The target was a bacterial SnoaL-like domain-containing protein. Its site spanned several strands, the adjoining loops and part of a helix, with acidic residues bordering a nonpolar patch.

Target sequence: MSVTELPQSPTAGLYQEIQQFYAQQMHLLDDGRVGEWADTFTEDGVFAANAQPVPAVGRAAITEAAAKATEAYAAAGVQRRHWLGMVSVESATPEAVTARCYALVIETPRGGRPEIKASTLCEDRIVRSGGTWRIQDRQITRDDLI

The starting binder was an antibody Fv: VH: DVQLQESGPSLVKPSQTLSLTCSVTGDSIRFQYWSWIRKFPGNRLEYMGYVRSRGRTYYNPSLKSRISITRDTSKNQYYLDLNSVTTEDTATYYCANLVYGYWGQGTLVTVSA VL: DIVLTQSPATLSVTPGNSVSLSCRASQSISSSLHWYQQKSHESPRLLIKAVKIRASGIPSRFSGSGSGTDFTLSINSVETEDFGMYFCQQLKTPPFTFGGGTKLEIK

Folding the sequences together gives this model.
């Protein structure tokens, strides 16, 4: 009898697919390739953060928000890097994965020093859609706004 | 399939606390936004508030001093408490996830002496 | 609060004909508008999310359009099961307000 059950470990192949997905997704965002980054969400994808009282519902809303933010950072001469780590696959089926990870956002002004701007928890529902992994639901918790 | 079910009393006396439970099956309440909405006589819908990840909440300012929304993730339930009710709080109360359109069946709560 | 104004209040239609229902927001809500159907003694049923994305199981005769402040729900070839109340609802700025509804009834 077990009082506490831990999630079953994913297959090694699945875990690597999720790690590769996250790496590619963050590269798109950090390189300012907003349209391609938004395509890593399902059409009805949801992006929510505790920094905002309102979820972004649908790829169109997610694209709009990311484009606005990316333009602001470019105008300010700031490079952002999203570092994801401590990735855990919490549940999995062939078609859907629930994952949890930490994200650090490093901001570096042109000519300046890098600064940790945010430390976050990321909780994702990831699905097979159109032959690839896409985010169906992303929940971000910024630690400084708990 | 995701299902939401409201439960609680159908009659509450004025000045008391209206307390409702939403039981959720088919999805975890750890994620997303889990809301309470009420429908008054005459078909007016009012958004009351939500609870979300880590227990964070939003409350409609019109209710802010009287409303509390909490959750219990081990039971996969979330709760509405509305204090100091009056007859104007008589309504059908729904729990819902507005992002995905999941709604309970609704429960009529009458506030009457 | 963002006010959603639906028109007309009542719309009478003969089955087989097409209709359009209007929802106007008091300020821009971009694409954050949902459409619901509610029949007597039932819970609201999500039809369209984010202006134009049909919810699971919704027939293709339902479609949505618009952006910003002006939105339309279209029903092509109305069927008898389509009669009832229709609400728009914004998910841009809390509180997440609802429109006053349009009643679709048989002509």
């Amino acid at each position: 009898m077990s009082v506490t059950e831990l999630p079953q470990s994913p297959t090694a192949g699945l875990y690597q697919e999720i790690q590769q997905f996250y790496a590619q997704q963050m590269h798109l965002l950090d390189d300012g390739r907003v349209g391609e980054w938004a395509d890593t969400f399902t059409e009805d994808g949801v992006f929510a953060a505790n920094a905002q009282p309102v979820p972004a519902v649908g790829r169109a809303a997610i694209t709009e928000a990311a484009a606005k933010a990316t333009e602001a950072y470019a105008a300010a001469g700031v490079q952002r890097r999203h570092w994801l780590g401590m990735v855990s696959v919490e549940s999995a089926t062939p078609e859907a994965v629930t994952a949890r990870c930490y994200a650090l956002v490093i901001e570096t002004p042109r000519g300046g020093r890098p600064e940790i701007k945010a430390s976050t928890l990321c909780e994702d529902r990831i699905v097979r859609s159109g032959g690839t992994w896409r985010i169906q639901d992303r929940q971000i918790t910024r630690d400084d706004l708990i | 399939d995701v299902q939401l079910q409201e439960s609680g009393p159908s009659l509450v006396k004025p000045s008391q606390t209206l307390s409702l439970t939403c039981s959720v099956t088919g999805d975890s309440i750890r994620f997303q936004y889990w809301s309470w909405i009420r429908k008054f006589p005459g078909n007016r819908l009012e958004y009351m508030g939500y609870v979300r990840s880590r227990g964070r909440t939003y409350y409609n300012p019109s209710l802010k001093s009287r409303i509390s929304i909490t959750r219990d993730t081990s039971k996969n339930q979330y709760y509405l408490d509305l204090n100091s009710v009056t007859t104007e709080d008589t309504a059908t109360y729904y729990c819902a996830n507005l992002v995905y359109g999941y709604w309970g069946q609704g429960t009529l709560v009458t506030v009457s002496a | 609060d963002i006010v959603l104004t639906q028109s007309p209040a009542t719309l009478s239609v003969t089955p087989g004909n097409s209709v359009s229902l209007s929802c106007r927001a008091s300020q821009s809500i971009s694409s954050s508008l949902h459409w619901y159907q509610q029949k007597s003694h039932e819970s609201p049923r999500l039809l369209i999310k984010a202006v134009k994305i049909r919810a699971s199981g919704i027939p293709s005769r339902f479609s949505g359009s618009g952006s910003g402040t002006d939105f339309t729900l279209s029903i092509n070839s109305v069927e008898t099961e389509d009669f009832g109340m229709y609400f728009c609802q914004q998910l841009k700025t809390p509180p997440f307000t609802f429109g006053g509804g349009t009643k679709l009834e048989i002509k």

Binder residues are marked VH or VL, and unmarked residues belong to the target. Numbering is sequential along each chain and follows no antibody scheme. All structures and outcomes here are model-based predictions, and none was tested experimentally.

The first step was VH R56Q. Provided this replacement was present, the binder's predicted hold on the target tightened. In CDR-H2, the arginine had rested against N50 and hydrogen-bonded to the backbone of L145, whereas the glutamine only grazed N50. Reduced contact does not explain the gain, although shedding a long, charged side chain may have lowered the cost of ordering and desolvating the loop. The replacement entered the parent sequence, the best design so far and the basis for the next step.

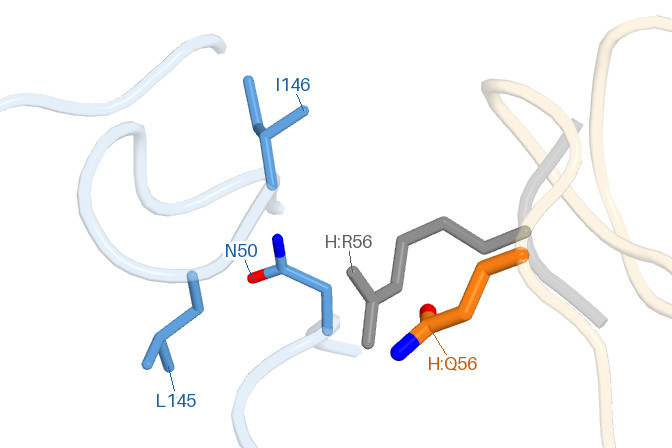
VH R56Q is shown with the old side chain in gray, the new one in orange, and target residues N50, L145 and I146 in blue. In every panel, a dashed line is a polar contact in that particular model; the description keeps to bonds found in a majority of the models.

Predicted affinity for the VH Y33W + VL S30Y variant went down. In CDR-H1, the tryptophan kept the tyrosine's contacts with A48 and P55, reached P53 and V54, and bonded to the P53 backbone. In CDR-L1, the new tyrosine lay against E64, which serine had only brushed. Elsewhere, VH R54 gained a backbone bond to I146 but left T141, VH F31 left E123, and VH V99 left V57. The larger rings may have bought local contact at the expense of overall fit. Neither was kept.

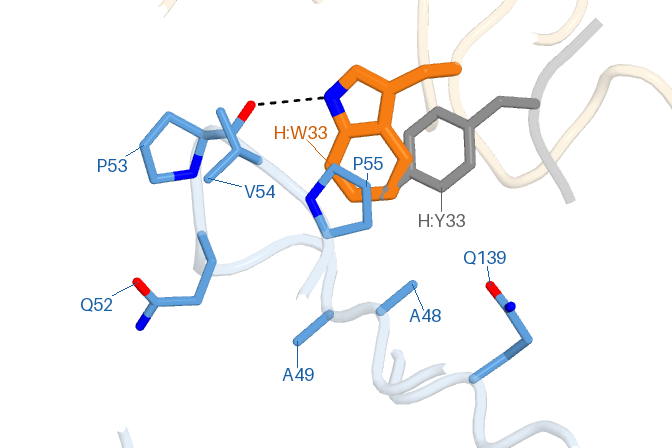
VH Y33W is shown with target residues including A48, P53, V54 and P55.

The VL T93S variant was about level with the parent sequence in modelled binding. This CDR-L3 threonine had made no steady contact, and serine only skimmed V54, so the missing methyl group seemed to matter little. Threonine stayed.

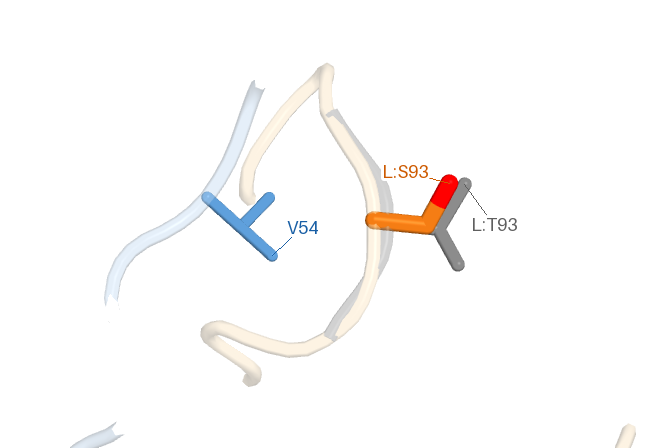
VL T93S is shown with target residue V54.

When VH S53N was introduced into the parent sequence, predicted binding held steady. Both small polar side chains barely reached T141 from CDR-H2, and the neighbouring VH R54 lost its packing against that residue. The amide found no new partner and was not carried forward.

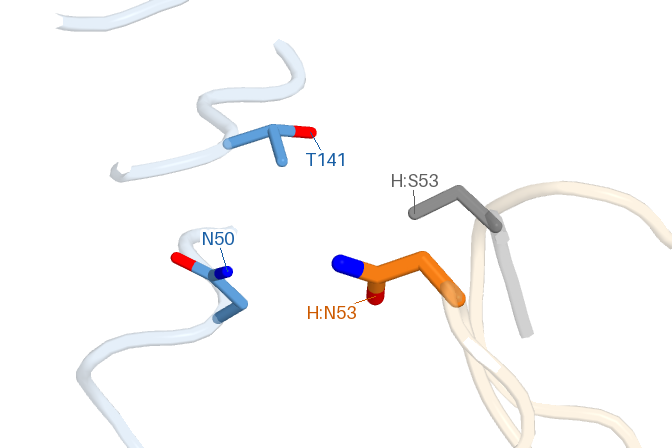
VH S53N is shown with target residues N50 and T141.

Following VH R52W + VL P94W, computed binding was essentially unaltered. The CDR-H2 arginine had bonded to the A49 backbone and leaned on N50, while tryptophan covered A48, A49 and N50 without that bond. In CDR-L3, proline's packing against V54 gave way to glancing contact with P53 and V54. VH Y58 picked up P53, but VH V99 lost P55 and V57, and VH Y100 lost its hydrogen bond to D137. Gains and losses may have cancelled, and the parent sequence stood.

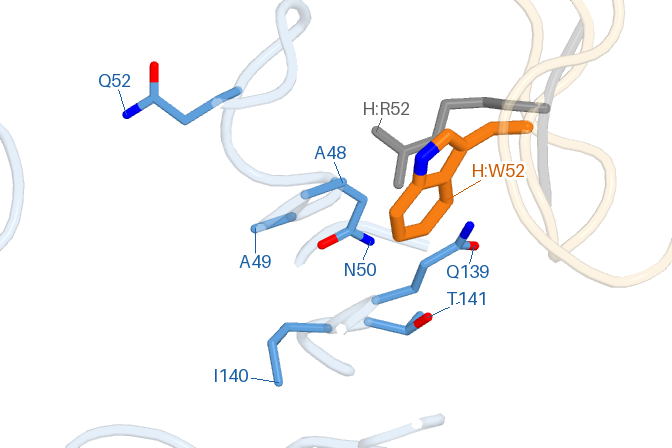
VH R52W is shown with target residues including A48, A49, N50 and Q52.

With VH S53L + VL P94L present, the binder's hold was predicted to tighten. VH L53 settled against T141, which serine had hardly reached, while VH R54 gave up that contact. VL L94 lay against both P53 and V54, where proline had engaged only V54. Leucine plausibly suited both the threonine methyl group and the nonpolar loop, but the gain could not be assigned to either replacement alone. Both joined the parent sequence.

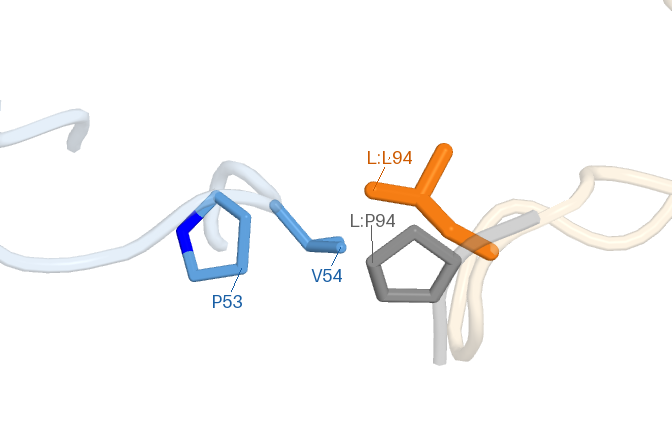
VL P94L is shown with target residues P53 and V54.

For the VL L94Y variant, predicted affinity fell sharply. Tyrosine kept leucine's contacts with P53 and V54 and even added a hydrogen bond to the P53 backbone, while VH Y33 lost its packing against P53. These changes hardly account for so large a drop. One possibility is that the long, rigid ring fitted less well than leucine where both chains met the same target loop. Leucine was retained.

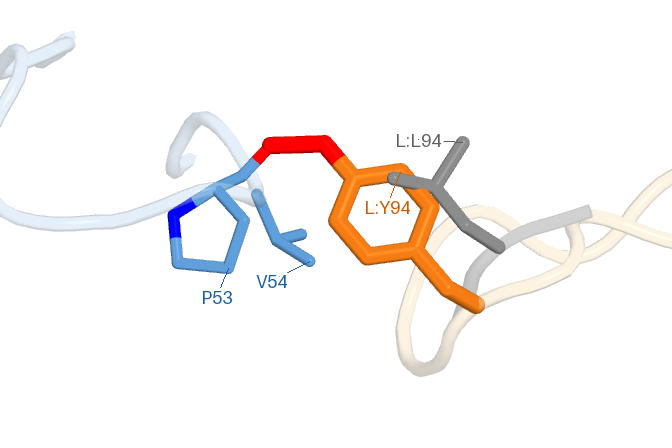
VL L94Y is shown with target residues P53 and V54.

The VH R52G + VL L94W variant was predicted to be a far weaker binder than the parent sequence. The complex could not be placed reliably, so its new contacts were unknown. Glycine removed the side chain that had bonded to the backbones of A49 and Q52, and tryptophan replaced the leucine resting on P53 and V54. Either change could have contributed, and both were dropped.

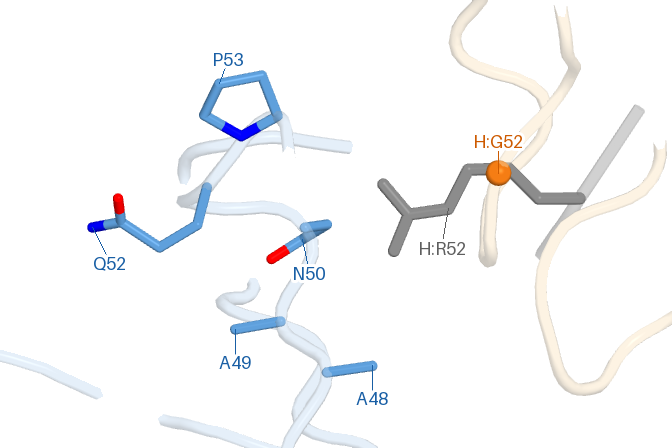
VH R52G is shown with target residues including A49, N50 and Q52.

When VH D27S was introduced, modelled binding stayed about the same. The CDR-H1 aspartate had formed a salt bridge with R125, and serine made no lasting contact. Exposed ion pairs often gain little over their interactions with water, which may explain why this one seemed dispensable. The parent sequence kept aspartate.

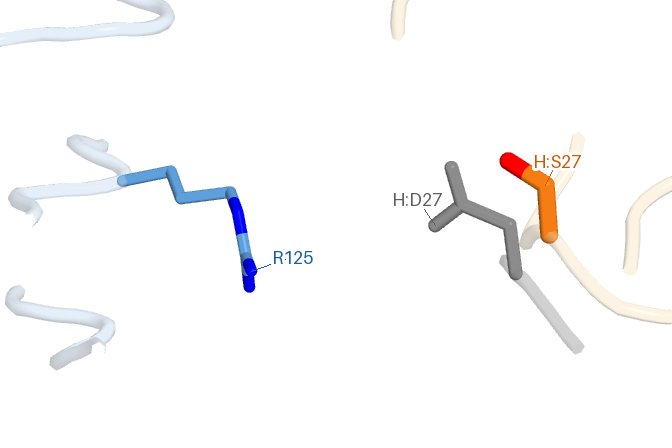
VH D27S is shown with target residue R125.

Following VH R54T + VL L94F, predicted binding was greatly reduced. In CDR-H2, threonine met T141 where arginine had lain against I146. Phenylalanine only brushed V54, giving up leucine's packing on the loop. VH L53 gained Q139 and VH Y58 gained P53, but VH F31 lost E123, VH Y33 lost P53, and VH Y100 lost its bond to D137. The result echoed VL L94Y and cast suspicion on the aromatic ring, though the threonine's share was unknown. Neither replacement was kept.

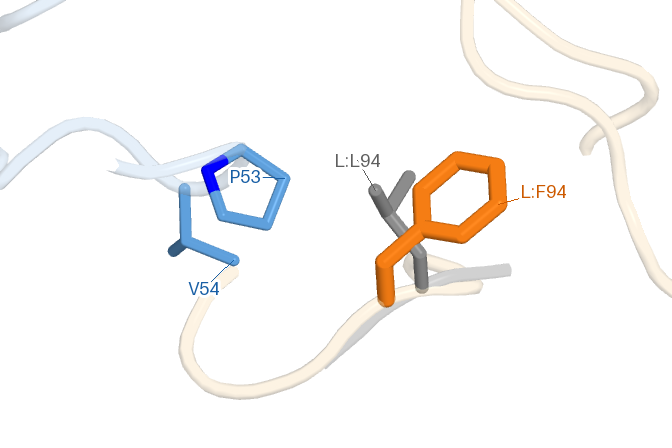
VL L94F is shown with target residues P53 and V54.

With VL I53D in place, the computed hold on the target loosened greatly. The CDR-L2 isoleucine had rested against E43 and D44, while aspartate kept only D44. Placing a carboxylate beside these acidic residues probably caused repulsion as well as costing packing. A new salt bridge between VL K92 and E64 did not make up the loss, and isoleucine stayed.

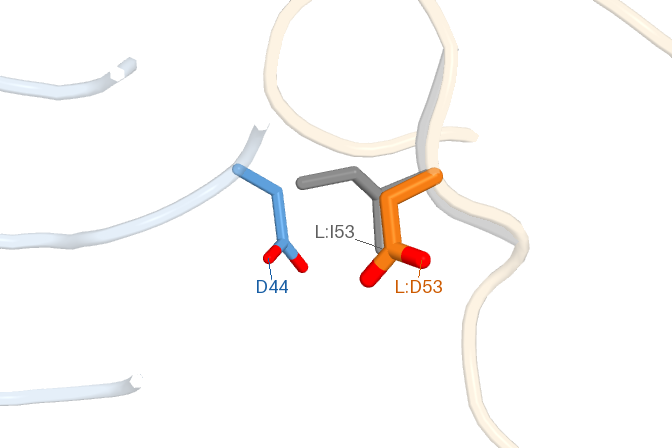
VL I53D is shown with target residue D44, with the old binder laid onto the new pose.

Predicted affinity for the VL S30H + VL K92A variant stayed about the same. Histidine pressed against E64 and hydrogen-bonded to it, where serine had made only slight contact. In CDR-L3, alanine skimmed V54 just as lysine had. VH R30 also came close to the like-charged R100, which may have offset the new bond. The pair was not adopted.

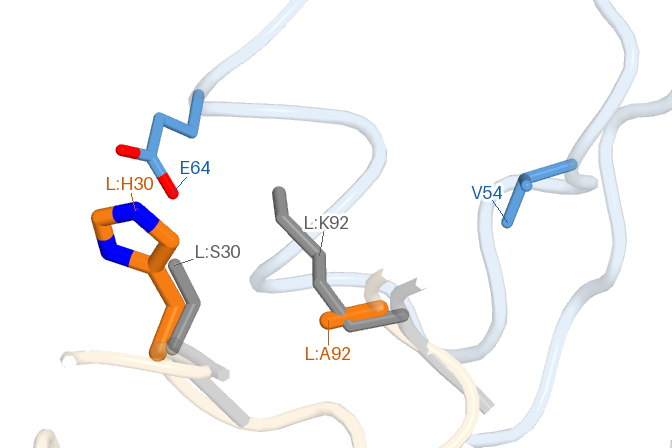
VL S30H + VL K92A is shown with target residues V54 and E64.

The VH D27L + VH Y50Q variant was a weaker predicted binder than the parent sequence. Leucine gave up the R125 salt bridge, while glutamine in CDR-H2 preserved tyrosine's bond to the P53 backbone. The VH Q32 backbone gained a bond to Q139, and VH R52 added contacts with N50 and P53, so the contacts offered no clear explanation. Since VH D27S had lost the same salt bridge harmlessly, the cost may have come from removing the tyrosine ring or exposing a leucine. Both were discarded.

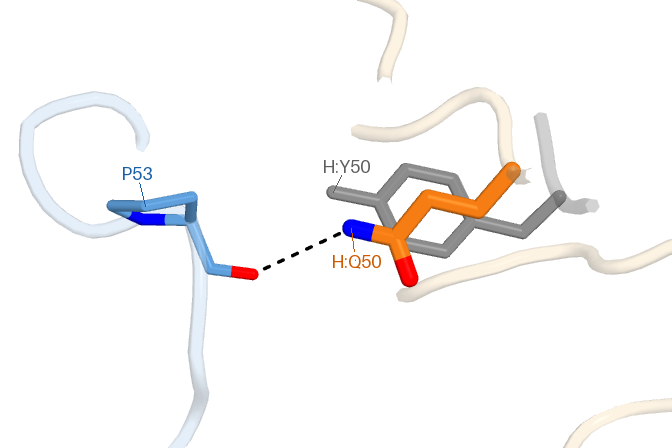
VH Y50Q is shown with target residue P53.

When VH Y33M + VH V99A was introduced, expected binding held roughly steady. Methionine kept tyrosine's contact with P55 but not P53. In CDR-H3, valine had packed against V46 and V57, whereas alanine only grazed P55 and V57. VH R54 regained T141. The thinner packing was tolerated in this combination, for reasons the contacts left unclear, and the parent sequence was unchanged.

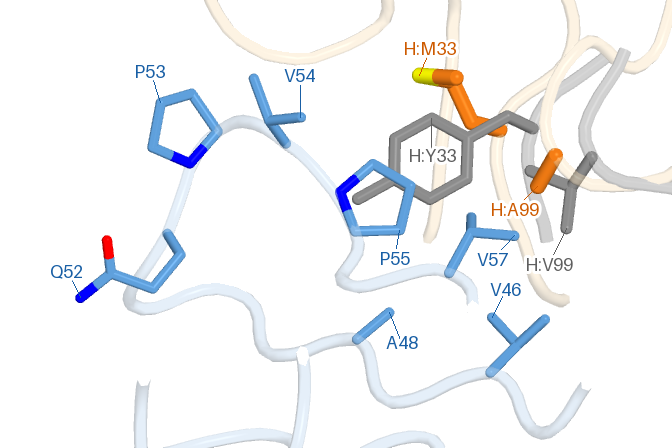
VH Y33M + VH V99A is shown with target residues including V46, P53, P55 and V57.

Following VH F31K + VH R54A, predicted binding was enhanced. In CDR-H1, lysine lay against E123 and Q139 as phenylalanine had, bringing a positive charge near the glutamate without forming a salt bridge. Alanine gave up arginine's contact with I146 and barely reached N50. The VH Q32 backbone bonded to Q139, and VH Y33 gained a bond to the P53 backbone and contact with V54. Positive charge may have been better placed near E123 than at VH position 54, which had started out close to R100, but neither replacement was tried alone. Both were kept.

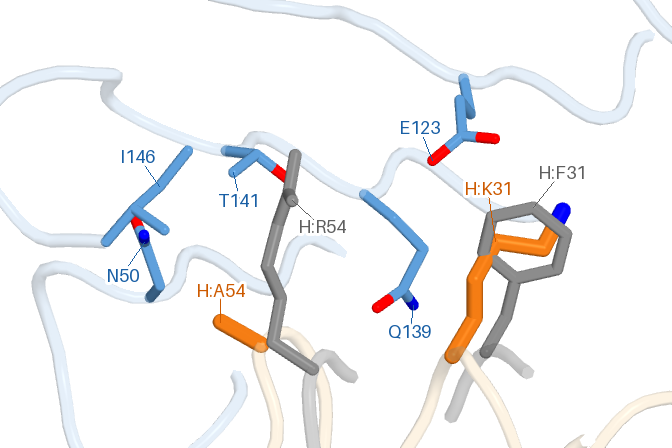
VH F31K + VH R54A is shown with target residues N50, E123, Q139, T141 and I146.

The best design overall carried VH F31K + VH S53L + VH R54A + VH R56Q + VL P94L. It was predicted to bind far better than the starting Fv, and its interface was modelled with confidence.

Final sequence: VH: DVQLQESGPSLVKPSQTLSLTCSVTGDSIRKQYWSWIRKFPGNRLEYMGYVRLAGQTYYNPSLKSRISITRDTSKNQYYLDLNSVTTEDTATYYCANLVYGYWGQGTLVTVSA VL: DIVLTQSPATLSVTPGNSVSLSCRASQSISSSLHWYQQKSHESPRLLIKAVKIRASGIPSRFSGSGSGTDFTLSINSVETEDFGMYFCQQLKTLPFTFGGGTKLEIK

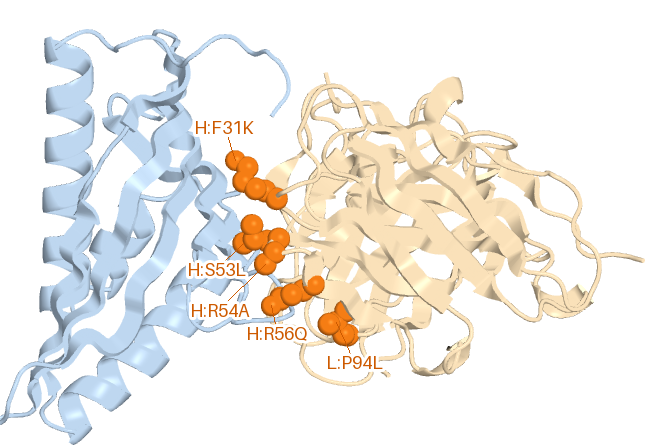
The whole final complex is shown with the target in pale blue, the binder in pale orange, and side chains that differ from the start as orange spheres.

The predictions favored a binder that met the target's A49 to P55 stretch with both hydrogen bonds and nonpolar packing. In the final model, VH Y33, VH Y50, VH R52 and VH Q56 bonded to its backbone, while VH Y33, VH V99, VL L94 and VL F96 covered its prolines and valine. Leucine was the favored choice at VL position 94, where tyrosine alone was very costly and no variant with an aromatic ring improved. VH positions 33 and 99 tolerated smaller nonpolar side chains together.

Around that core, the models favored positive side chains facing the target's acids, with VH R30 and VH K31 at E123 and framework VL K49 at D44, along with a hydrogen bond from VH Y100 to D137. In CDR-H2, they favored leucine at VH position 53 and neutral residues at VH positions 54 and 56, though only the last was isolated. They argued against an acid at VL position 53, where nonpolar isoleucine suited E43 and D44, and against adding large rings merely to gain contacts, since extra contacts repeatedly failed to raise predicted affinity.